The target is a glutaredoxin domain-containing protein from Micrococcales, and the binder is a nanobody, with both chains numbered sequentially as shown.

Target sequence: MTAPVPVTVYSKPSCVQCTATKRHLDRKHITYEEDDATTDGNLAAILSLGHKAAPVVVIAPDGPGSELSWAEYRPDLIDALAENRIDDIRNALDRKAT

Starting nanobody: QVQLVESGGGLVQAGDSLTLSCAASGRTDSIRVTGWFRQHPGKEREFVASISWSGGETYYADSVKGRFTISRDDVKNMVYLQMNSLKPEDTAVYYCAAKPSDNVKNPYIAYFYWGQGTQVTVSS

Predicted structure:
Amino acid sequence: MTAPVPVTVYSKPSCVQCTATKRHLDRKHITYEEDDATTDGNLAAILSLGHKAAPVVVIAPDGPGSELSWAEYRPDLIDALAENRIDDIRNALDRKAT
Amino acid sequence: QVQLVESGGGLVQAGDSLTLSCAASGRTDSIRVTGWFRQHPGKEREFVASISWSGGETYYADSVKGRFTISRDDVKNMVYLQMNSLKPEDTAVYYCAAKPSDNVKNPYIAYFYWGQGTQVTVSS
């Protein structure tokens, strides 16, 4: 009994890493919502999370308020997500946090 | 930075009404949608209601539709949740949240700013 982890991809046009991220999510059969990384509000929010490049992927493994996020194409994190290895994602993000 | 502060929680009896308030401060110009979420003991947060900061469009979870009303005072940057006909199953910590996306209906589009929560307890 496992609910899907909510996934949102913030992307922009003409973005190779955005395309790669979405293709990898599709190949792993991960459902995601897409939003526009270039709007003033979304850009400000992405910057407040500490990210400076599209795509930004936001996941909520324990529901709203539990979000983890990363920038750029991260095939290692997408693979971990597909295998429900959430602690591996947390550990990887903690090593890059700062 | 956006700060959100909830108030108005408390202990009430089934059938009572209660109004929650959410005060937004800081960089509020980036906010497009404010929502209320709640967390029942031992469960994940669940969506309750949301309101657009432009035009006032609202959206409600089915479990509260017809009983709860979300509203906004754009002069004061306040969002309110009027809770009527309260039931014991409404007992939860209620959180105010805000997001820069203008999608009022999709709770899976992440809320980036969260308040500390306010407890609502409804006894039978």

Every structure here, and every verdict on whether an edit helps or hurts binding, comes from computation and has not been checked by experiment.

What happens if a serine in the middle of the binding loop gains one methyl group? The edit is Ser101Thr, in CDR3, the nanobody's longest loop. In the template, which at this point is the starting nanobody, Ser101 hydrogen-bonds to Asp35, an acidic residue on one of the target's strands. The candidate ranks far worse, and the template stays as it is. The model finds no placement for Thr101 that can be trusted, so there are no new contacts to read. Threonine keeps the hydroxyl, so the likelier problem is its extra bulk in a tight spot.

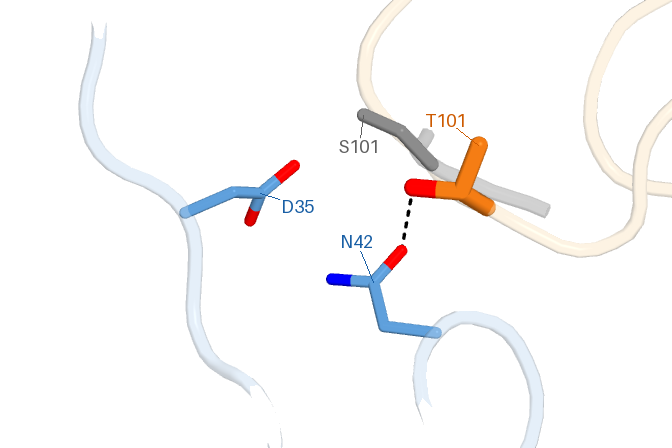
Ser101Thr, with the old side chain in gray, the new one in orange and the target's Asp35 and Asn42 in blue. In every panel, a dashed line is a polar contact in that particular model; the description keeps to bonds found in a majority of the models.

Can three CDR3 residues be swapped for smaller ones together? This candidate carries Pro100Ser + Tyr108Leu + Tyr111Asn. In the template, Pro100 packs against Gly41, Asn42 and Ala45 on a target helix. Tyr108 lies against the target's Pro6, and its backbone hydrogen-bonds to Thr8, while Tyr111 only grazes the target's Glu67. The candidate is expected to be a much weaker binder, and none of the three edits is kept. No reliable pose emerges for any of the new residues. One plausible factor is the loss of Tyr108's aromatic ring beside a proline, but the edits came together and the blame can't be divided.

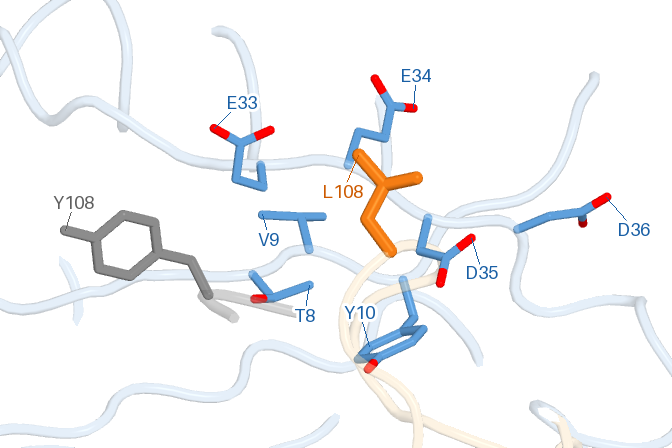
Tyr108Leu laid onto the earlier design's pose, near the target's Thr8, Tyr10, Glu33 and Asp35.

Would a greasy side chain serve better than a small polar one at the edge of the interface? The edit is Ser30Leu, in CDR1. Ser30 makes only slight contact with the target's Gly41. With leucine there, computed binding goes up, and Leu30 joins the template. It now packs against Ala44 on the target's helix. Nearby, Ile109 gains contact with the target's Glu33, while Pro100 lets go of Ala45. The likely reason is simple: leucine offers more nonpolar surface to an alanine than serine can.

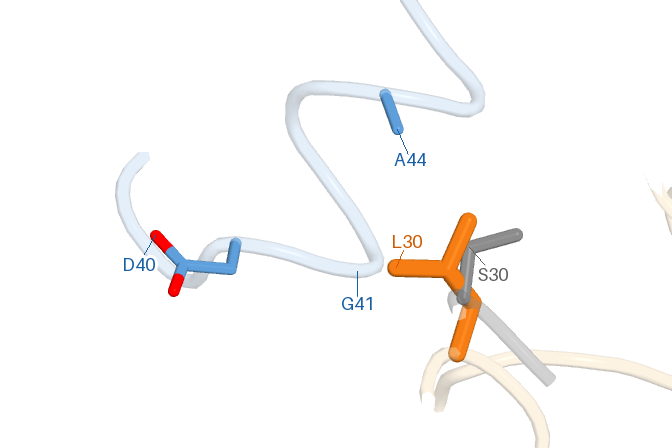
Ser30Leu, near the target's Asp40, Gly41 and Ala44.

Does the loop need both its serine hydroxyl and its isoleucine? Ser101Gly + Ile109Thr tests the pair. In the current template, Ser101 hydrogen-bonds to the target's Asp35 and Asn42, and Ile109 packs against Glu33. The candidate is inferior by the score, and by a wide margin, so Ser101 and Ile109 remain. Neither new residue has a dependable position in the model. Glycine has no side chain with which to replace the lost hydrogen bonds, which may be part of the answer, though the pair can't be separated here.

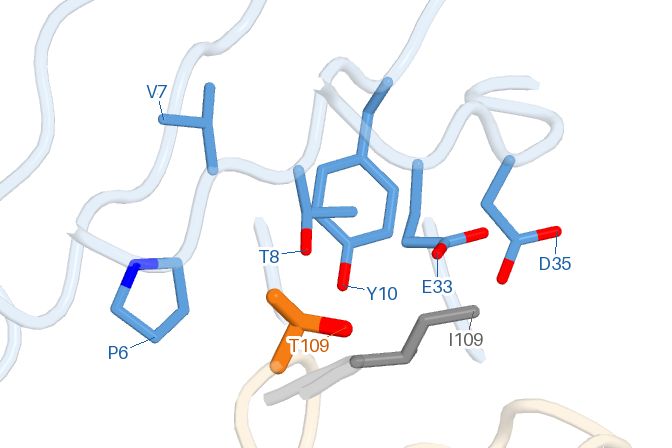
Ile109Thr laid onto the earlier design's pose, near the target's Pro6, Thr8, Tyr10, Glu33 and Asp35.

What if the edge residue grows while the loop beside it changes too? The candidate combines Leu30Trp + Pro100Gly + Ser101Glu. Leu30 packs against the target's Ala44, Pro100 against Gly41 and Asn42, and Ser101 hydrogen-bonds to Asp35 and Asn42. The modelled interaction gets far weaker, and the template is unchanged. No trustworthy contacts can be assigned to the three new residues. Glu101 would put a negative charge near the target's Asp35, also negative, and that repulsion is a reasonable suspect, but not a proven one among three edits.

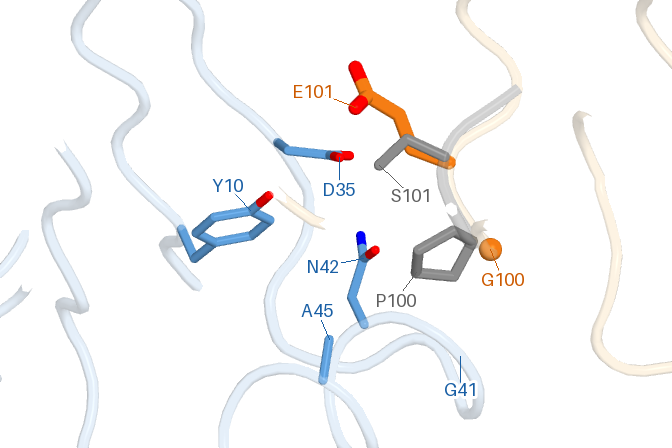
Pro100Gly and Ser101Glu, near the target's Asp35, Gly41, Asn42 and Ala45.

Can valine stand in for proline where the loop meets the helix? Here Pro100Val is the only edit. Pro100 packs against the target's Gly41 and Asn42. The candidate ranks far worse, so the proline stays. Yet Val100 touches the same two residues. The differences lie elsewhere: Tyr108 gains contact with the target's Pro64, and Ala110 trades Glu67 for Val58, but Arg45 loses Pro64 and Asn106 loses its hydrogen bond to Glu33. Losing that polar contact may matter, though the contacts don't fully account for so large a drop.

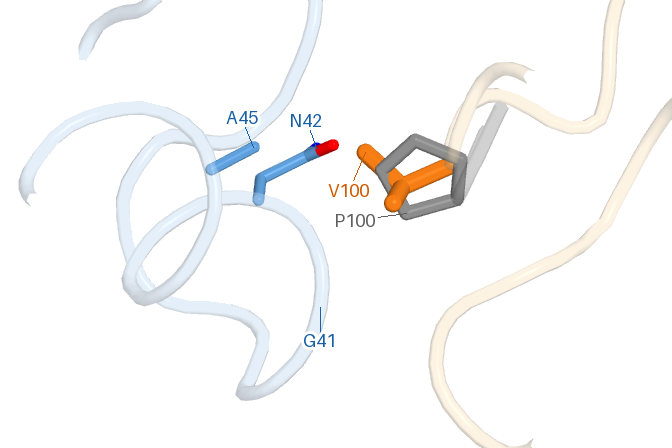
Pro100Val, near the target's Gly41, Asn42 and Ala45.

How much does the serine side chain at 101 contribute by itself? The single edit Ser101Gly removes it. In the template it hydrogen-bonds to the target's Asp35 and Asn42. Computed binding goes down sharply, and Ser101 is retained. Gly101 still brushes against Asp35 and Asn42, but the hydrogen bonds are gone. Pro100 picks up contact with Ala45, while Ala110 loses Glu67. The probable cause is the missing hydroxyl, since glycine has nothing polar in its side chain to offer an acid and an amide.

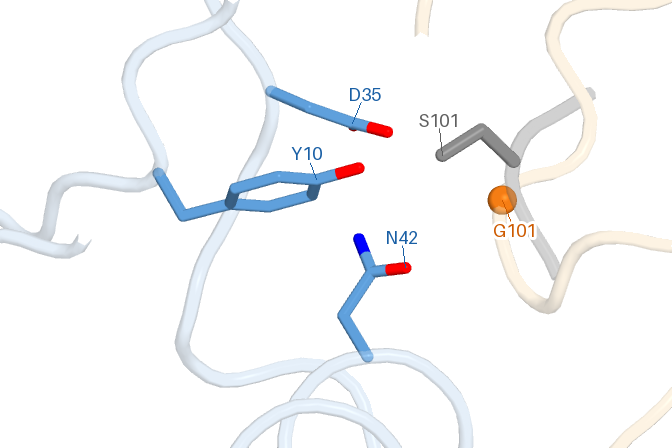
Ser101Gly, near the target's Tyr10, Asp35 and Asn42.

Could a change of nonpolar side chains on either side make up for glycine at 101? The candidate is Pro100Leu + Ser101Gly + Ile109Val. The residues being replaced are Pro100, packed against the target's Gly41 and Asn42; Ser101, hydrogen-bonded to Asp35 and Asn42; and Ile109, resting on Glu33. It is expected to be a far weaker binder, and nothing is carried forward. The new side chains have no settled pose. Again the serine's hydrogen bonds have no obvious replacement, as leucine and valine are both nonpolar, but the separate effects remain unknown.

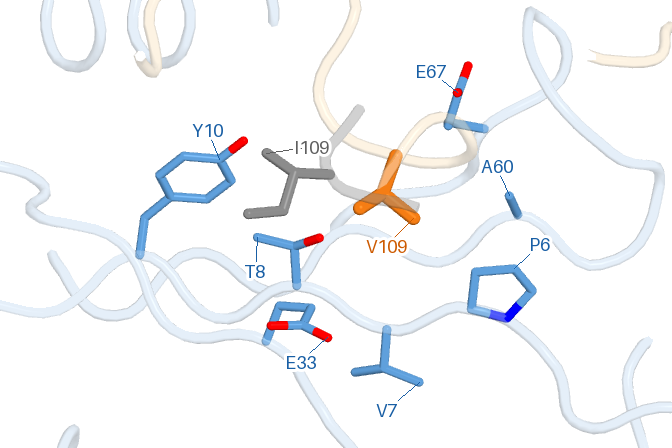
Ile109Val laid onto the earlier design's pose, near the target's Pro6, Thr8, Tyr10, Glu33 and Ala60.

Is leucine the best choice at the CDR1 edge, or can a polar ring do the job? The edit is Leu30His. Leu30 packs against the target's Ala44. This candidate ranks better, and His30 replaces Leu30 in the template. The histidine packs against Gly41 instead, with no other change in contacts. Swapping one neighbor for another doesn't explain the gain. Histidine's mix of polar and aromatic character may suit this edge, but that is only a guess.

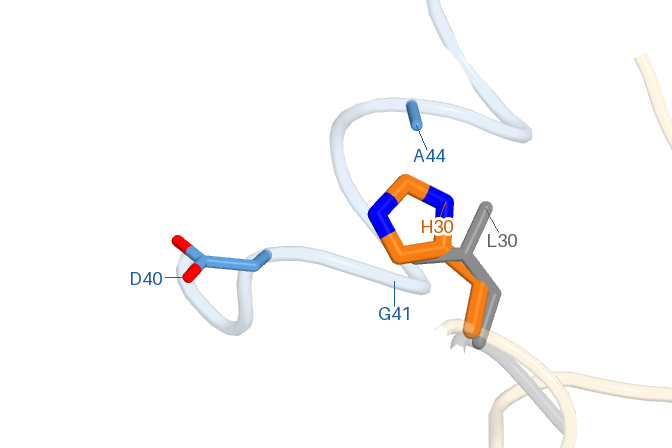
Leu30His, near the target's Asp40, Gly41 and Ala44.

What if positions 100, 101 and 109 all change at once? The candidate carries Pro100Val + Ser101Gly + Ile109Thr. The old residues touch the target's Gly41 and Asn42 (Pro100), hydrogen-bond to Asp35 and Asn42 (Ser101), and pack against Glu33 (Ile109). The modelled interaction gets stronger, and all three edits enter the template.

The whole pose shifts. Val100 now packs against the target's Ala44 and Ala45, and Gly101 sits lightly against Gly41, Asn42 and Ala45. Thr109 packs against Thr8 and Val58 and hydrogen-bonds to Tyr10. The neighboring Asp102 hydrogen-bonds to Thr39, packs against Gly41, and uses its backbone to hydrogen-bond to Asn42. In exchange, His30 loses Gly41, Arg45 loses Pro64 and Asn106 loses its bond to Glu33. The new polar contacts probably repay the lost ones. Val100 and Gly101 each rank far worse alone in the earlier template, so the gain seems to depend on context, and no single edit can claim it.

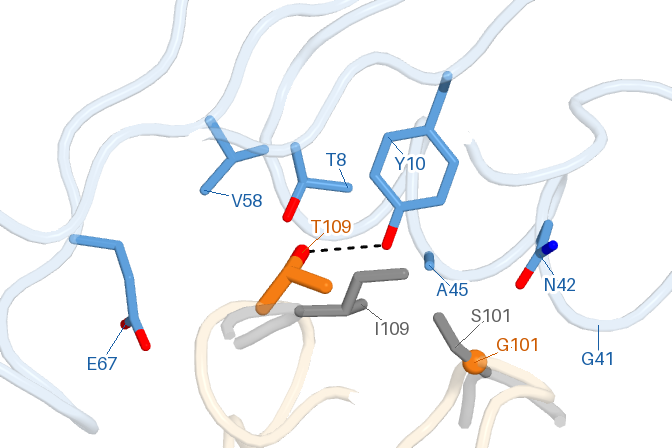
Ser101Gly and Ile109Thr, with the old binder laid onto the new pose, near the target's Thr8, Tyr10, Asn42, Ala45 and Val58.

Can residues that don't touch the target still matter? Val33Ile + Val104Ile changes one residue in CDR1 and one in CDR3, neither with a steady contact on the target. The candidate is superior by the score, and both isoleucines are kept. They still make no steady contact themselves. However, the side chain of Asp102 gains a hydrogen bond to the backbone of the target's Gly41, while its packing against Asn42 is lost. Slightly larger nonpolar side chains may support the loops from within the nanobody, though which of the two matters is unknown.

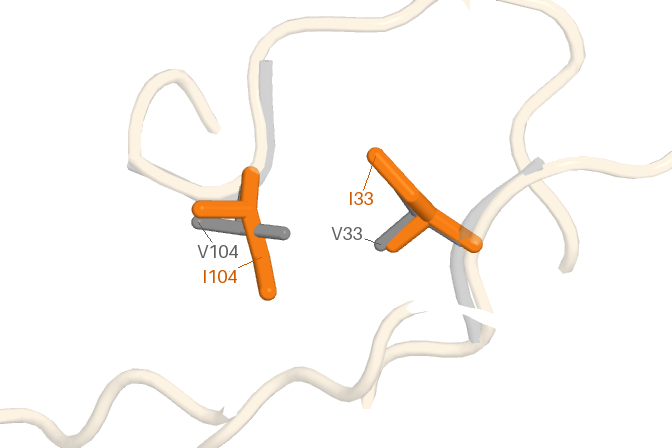
Val33Ile and Val104Ile, with no target residue close enough to be drawn.

Would a long, positively charged side chain at 101 help, with leucine replacing the tyrosine further along? The candidate is Gly101Lys + Tyr108Leu. Gly101 lies lightly against the target's Gly41, Asn42 and Ala45, and Tyr108 packs against Pro6, Ala60 and Pro64. Computed binding falls a long way, so the template keeps both residues. Neither replacement can be placed with confidence. Lysine may simply be too large where glycine fits closely, and leucine lacks tyrosine's aromatic ring, but the two effects are not separated.

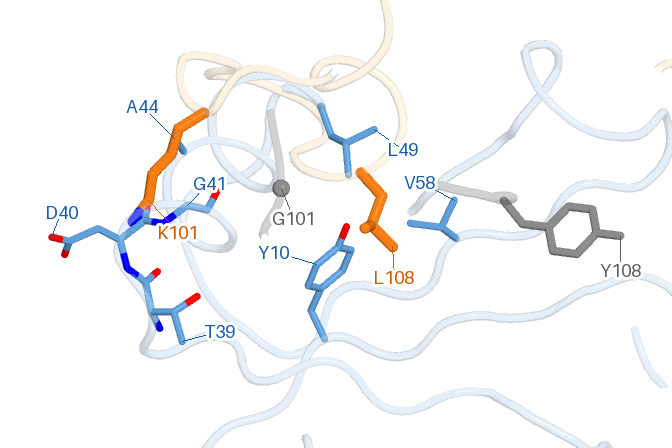
Gly101Lys and Tyr108Leu laid onto the earlier design's pose, near the target's Tyr10, Gly41, Ala44 and Val58.

Is there room for a big aromatic ring at 109? The lone edit Thr109Phe tests it. Thr109 packs against the target's Thr8, Tyr10 and Val58, and also hydrogen-bonds to Tyr10. The candidate ranks far worse, and the threonine stays. Phe109 reaches plenty of nonpolar surface: Tyr10, Ala45, Ile46, Leu49 and Val58. But it cannot hydrogen-bond through its side chain. Around it, Asn103 loses its packing against Asp35 and Phe112 loses Ser48, while Tyr108 gains Gly63. More greasy contact apparently doesn't make up for the lost polar bond and the disturbed neighbors.

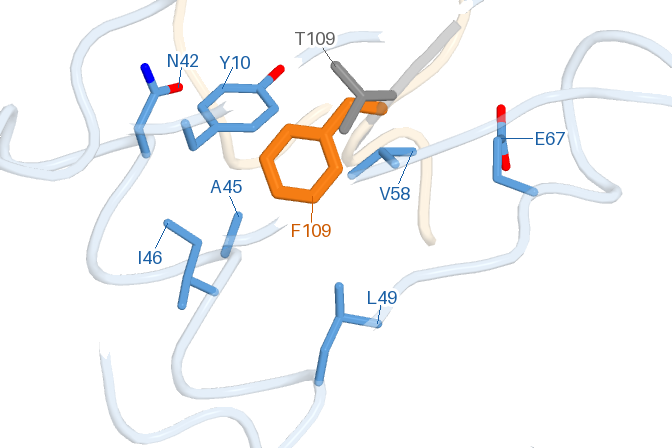
Thr109Phe, near the target's Tyr10, Ala45, Ile46, Leu49 and Val58.

What does the asparagine at 106 tolerate? Asn106Tyr swaps a compact amide for a large aromatic ring. In the template, Asn106 hydrogen-bonds to Thr8 on a target strand. The candidate is expected to be a much weaker binder, and Asn106 is kept. Tyr106 has no reliable pose, so its contacts can't be described. Tyrosine still has a polar group, which makes its size the more likely obstacle.

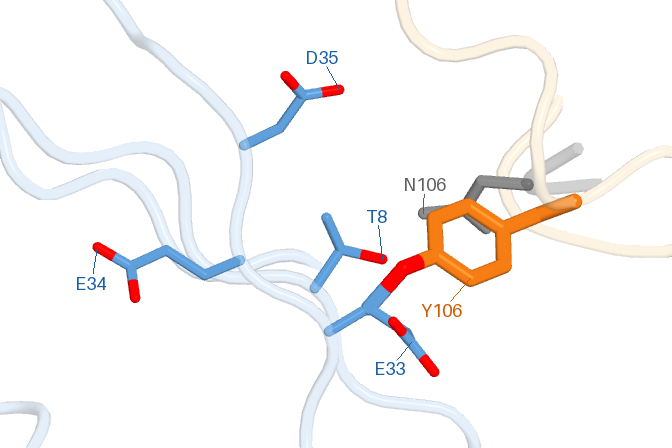
Asn106Tyr, near the target's Thr8, Glu33 and Asp35.

Could a small acid at 101 find a partner? The edit is Gly101Asp, on its own. Gly101 makes only light contact with the target's Gly41, Asn42 and Ala45. By the score the candidate is far inferior, and the glycine remains. The model gives Asp101 no firm position. Glycine has no side chain to accommodate, so even a modest one may be too much against this stretch of helix.

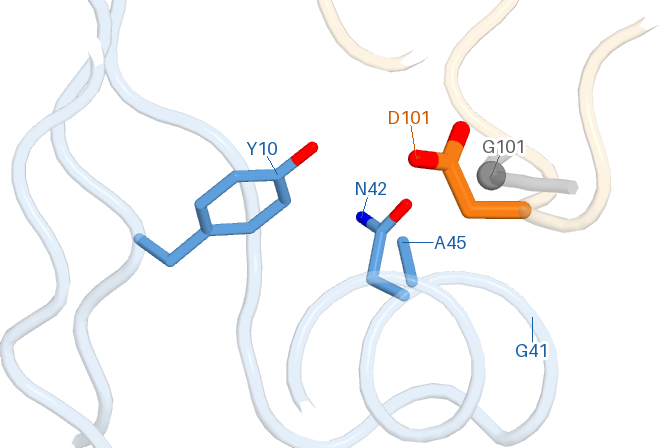
Gly101Asp laid onto the earlier design's pose, near the target's Tyr10, Gly41, Asn42 and Ala45.

What about a more polar loop overall? Gly101Asn + Asn103Ser + Tyr108Lys changes three CDR3 positions. Gly101 sits lightly against the target's Gly41, Asn42 and Ala45. Asn103 hydrogen-bonds to Asp35 and packs against it, and Tyr108 packs against Pro6, Ala60 and Pro64. The modelled interaction weakens greatly, and none of these edits is adopted. All three new residues lack a dependable pose. Lysine has no aromatic ring to set against the nonpolar patch that Tyr108 covers, which could contribute, but the other two edits could as well.

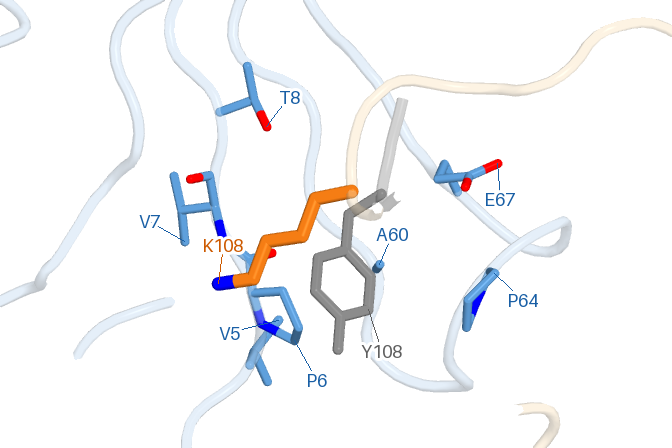
Tyr108Lys laid onto the earlier design's pose, near the target's Pro6, Thr8, Ala60 and Pro64.

Can the loop do without its aspartate if the nearby asparagine gets a longer amide? The candidate is Asp102Ile + Asn106Gln. The side chain of Asp102 hydrogen-bonds to the target's Thr39 and to the backbone of Gly41 and Asn42. Asp102 also packs against Gly41, and its own backbone hydrogen-bonds to Asn42. Asn106 hydrogen-bonds to Thr8. The candidate ranks far worse, leaving the template intact. Neither new residue is placed reliably. Isoleucine's side chain can't form hydrogen bonds, so losing Asp102's network is a likely cause, though the glutamine may share in it.

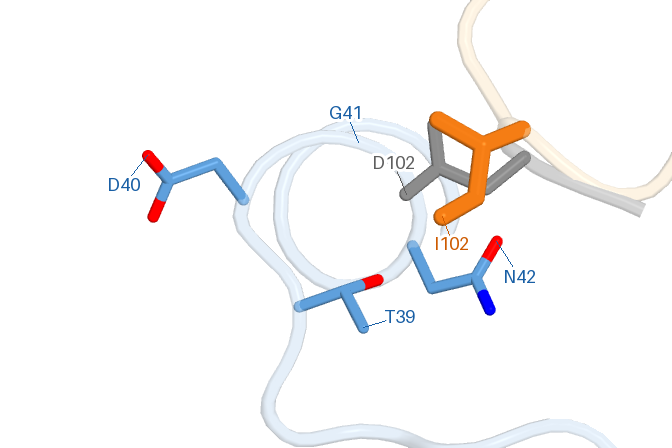
Asp102Ile laid onto the earlier design's pose, near the target's Thr39, Asp40, Gly41 and Asn42.

The best design overall is therefore the template that emerges from the Val33Ile + Val104Ile candidate. It differs from the starting nanobody by Ser30His, Val33Ile, Pro100Val, Ser101Gly, Val104Ile and Ile109Thr, and it ranks far better than that start.

Final nanobody: QVQLVESGGGLVQAGDSLTLSCAASGRTDHIRITGWFRQHPGKEREFVASISWSGGETYYADSVKGRFTISRDDVKNMVYLQMNSLKPEDTAVYYCAAKVGDNIKNPYTAYFYWGQGTQVTVSS

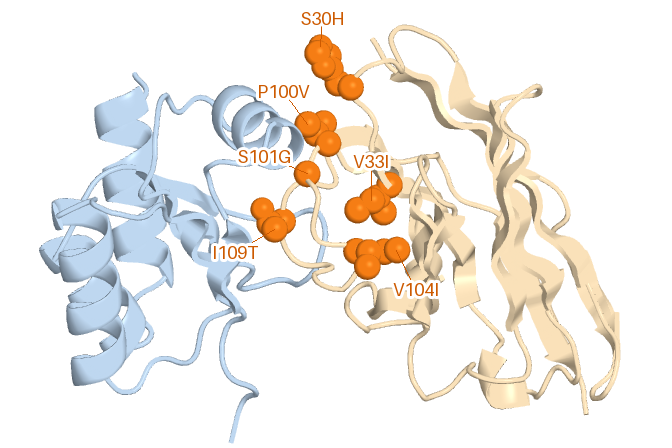
The whole final complex, with the target in pale blue, the nanobody in pale orange and the side chains that differ from the start shown as orange spheres.

What does this target want from a binder? The predictions favor a CDR3 loop that lies closely against the helix around Gly41 to Ala45 and makes specific polar contacts with its surroundings. Position 101 favors glycine in the final pose, where every larger residue tried ranks far worse, alone or in company. In the earlier pose, serine is favored there instead. Next to it, a small nonpolar residue such as valine suits position 100, facing the target's Ala44 and Ala45, but only with the accompanying changes at 101 and 109.

Polar side chains carry much of the rest. Asp102 serves Thr39 and the helix backbone, Asn103 serves Asp35, and Asn106 serves Thr8. Of these, only Asn106 has been tested alone, against tyrosine; the case for the other two rests on their contacts and on combined edits. Position 109 favors threonine, small and able to hydrogen-bond to Tyr10, over bulky phenylalanine. At 108, an aromatic residue is the safer choice against Pro6, Ala60 and Pro64, since leucine and lysine appear only in candidates that rank far worse, always alongside other edits.

At the rim, the framework's Phe37 and Trp114 pack against the target's Pro64, and Phe112 in CDR3 covers Ser48 and Leu49; none of these has been varied. Position 30 is more forgiving, with leucine ranking above serine and histidine above leucine. The things to avoid are bulk at 101, 106 and 109, the loss of hydrogen bonds without replacements, and additional negative charge near the target's Glu33, Asp35 and Asp62. That last caution rests mostly on general chemistry, and the nanobody's own Glu44, close to Asp62, is an untested place to apply it. Finally, edits here depend on one another: a residue that ranks poorly in one pose can belong to a better design in another.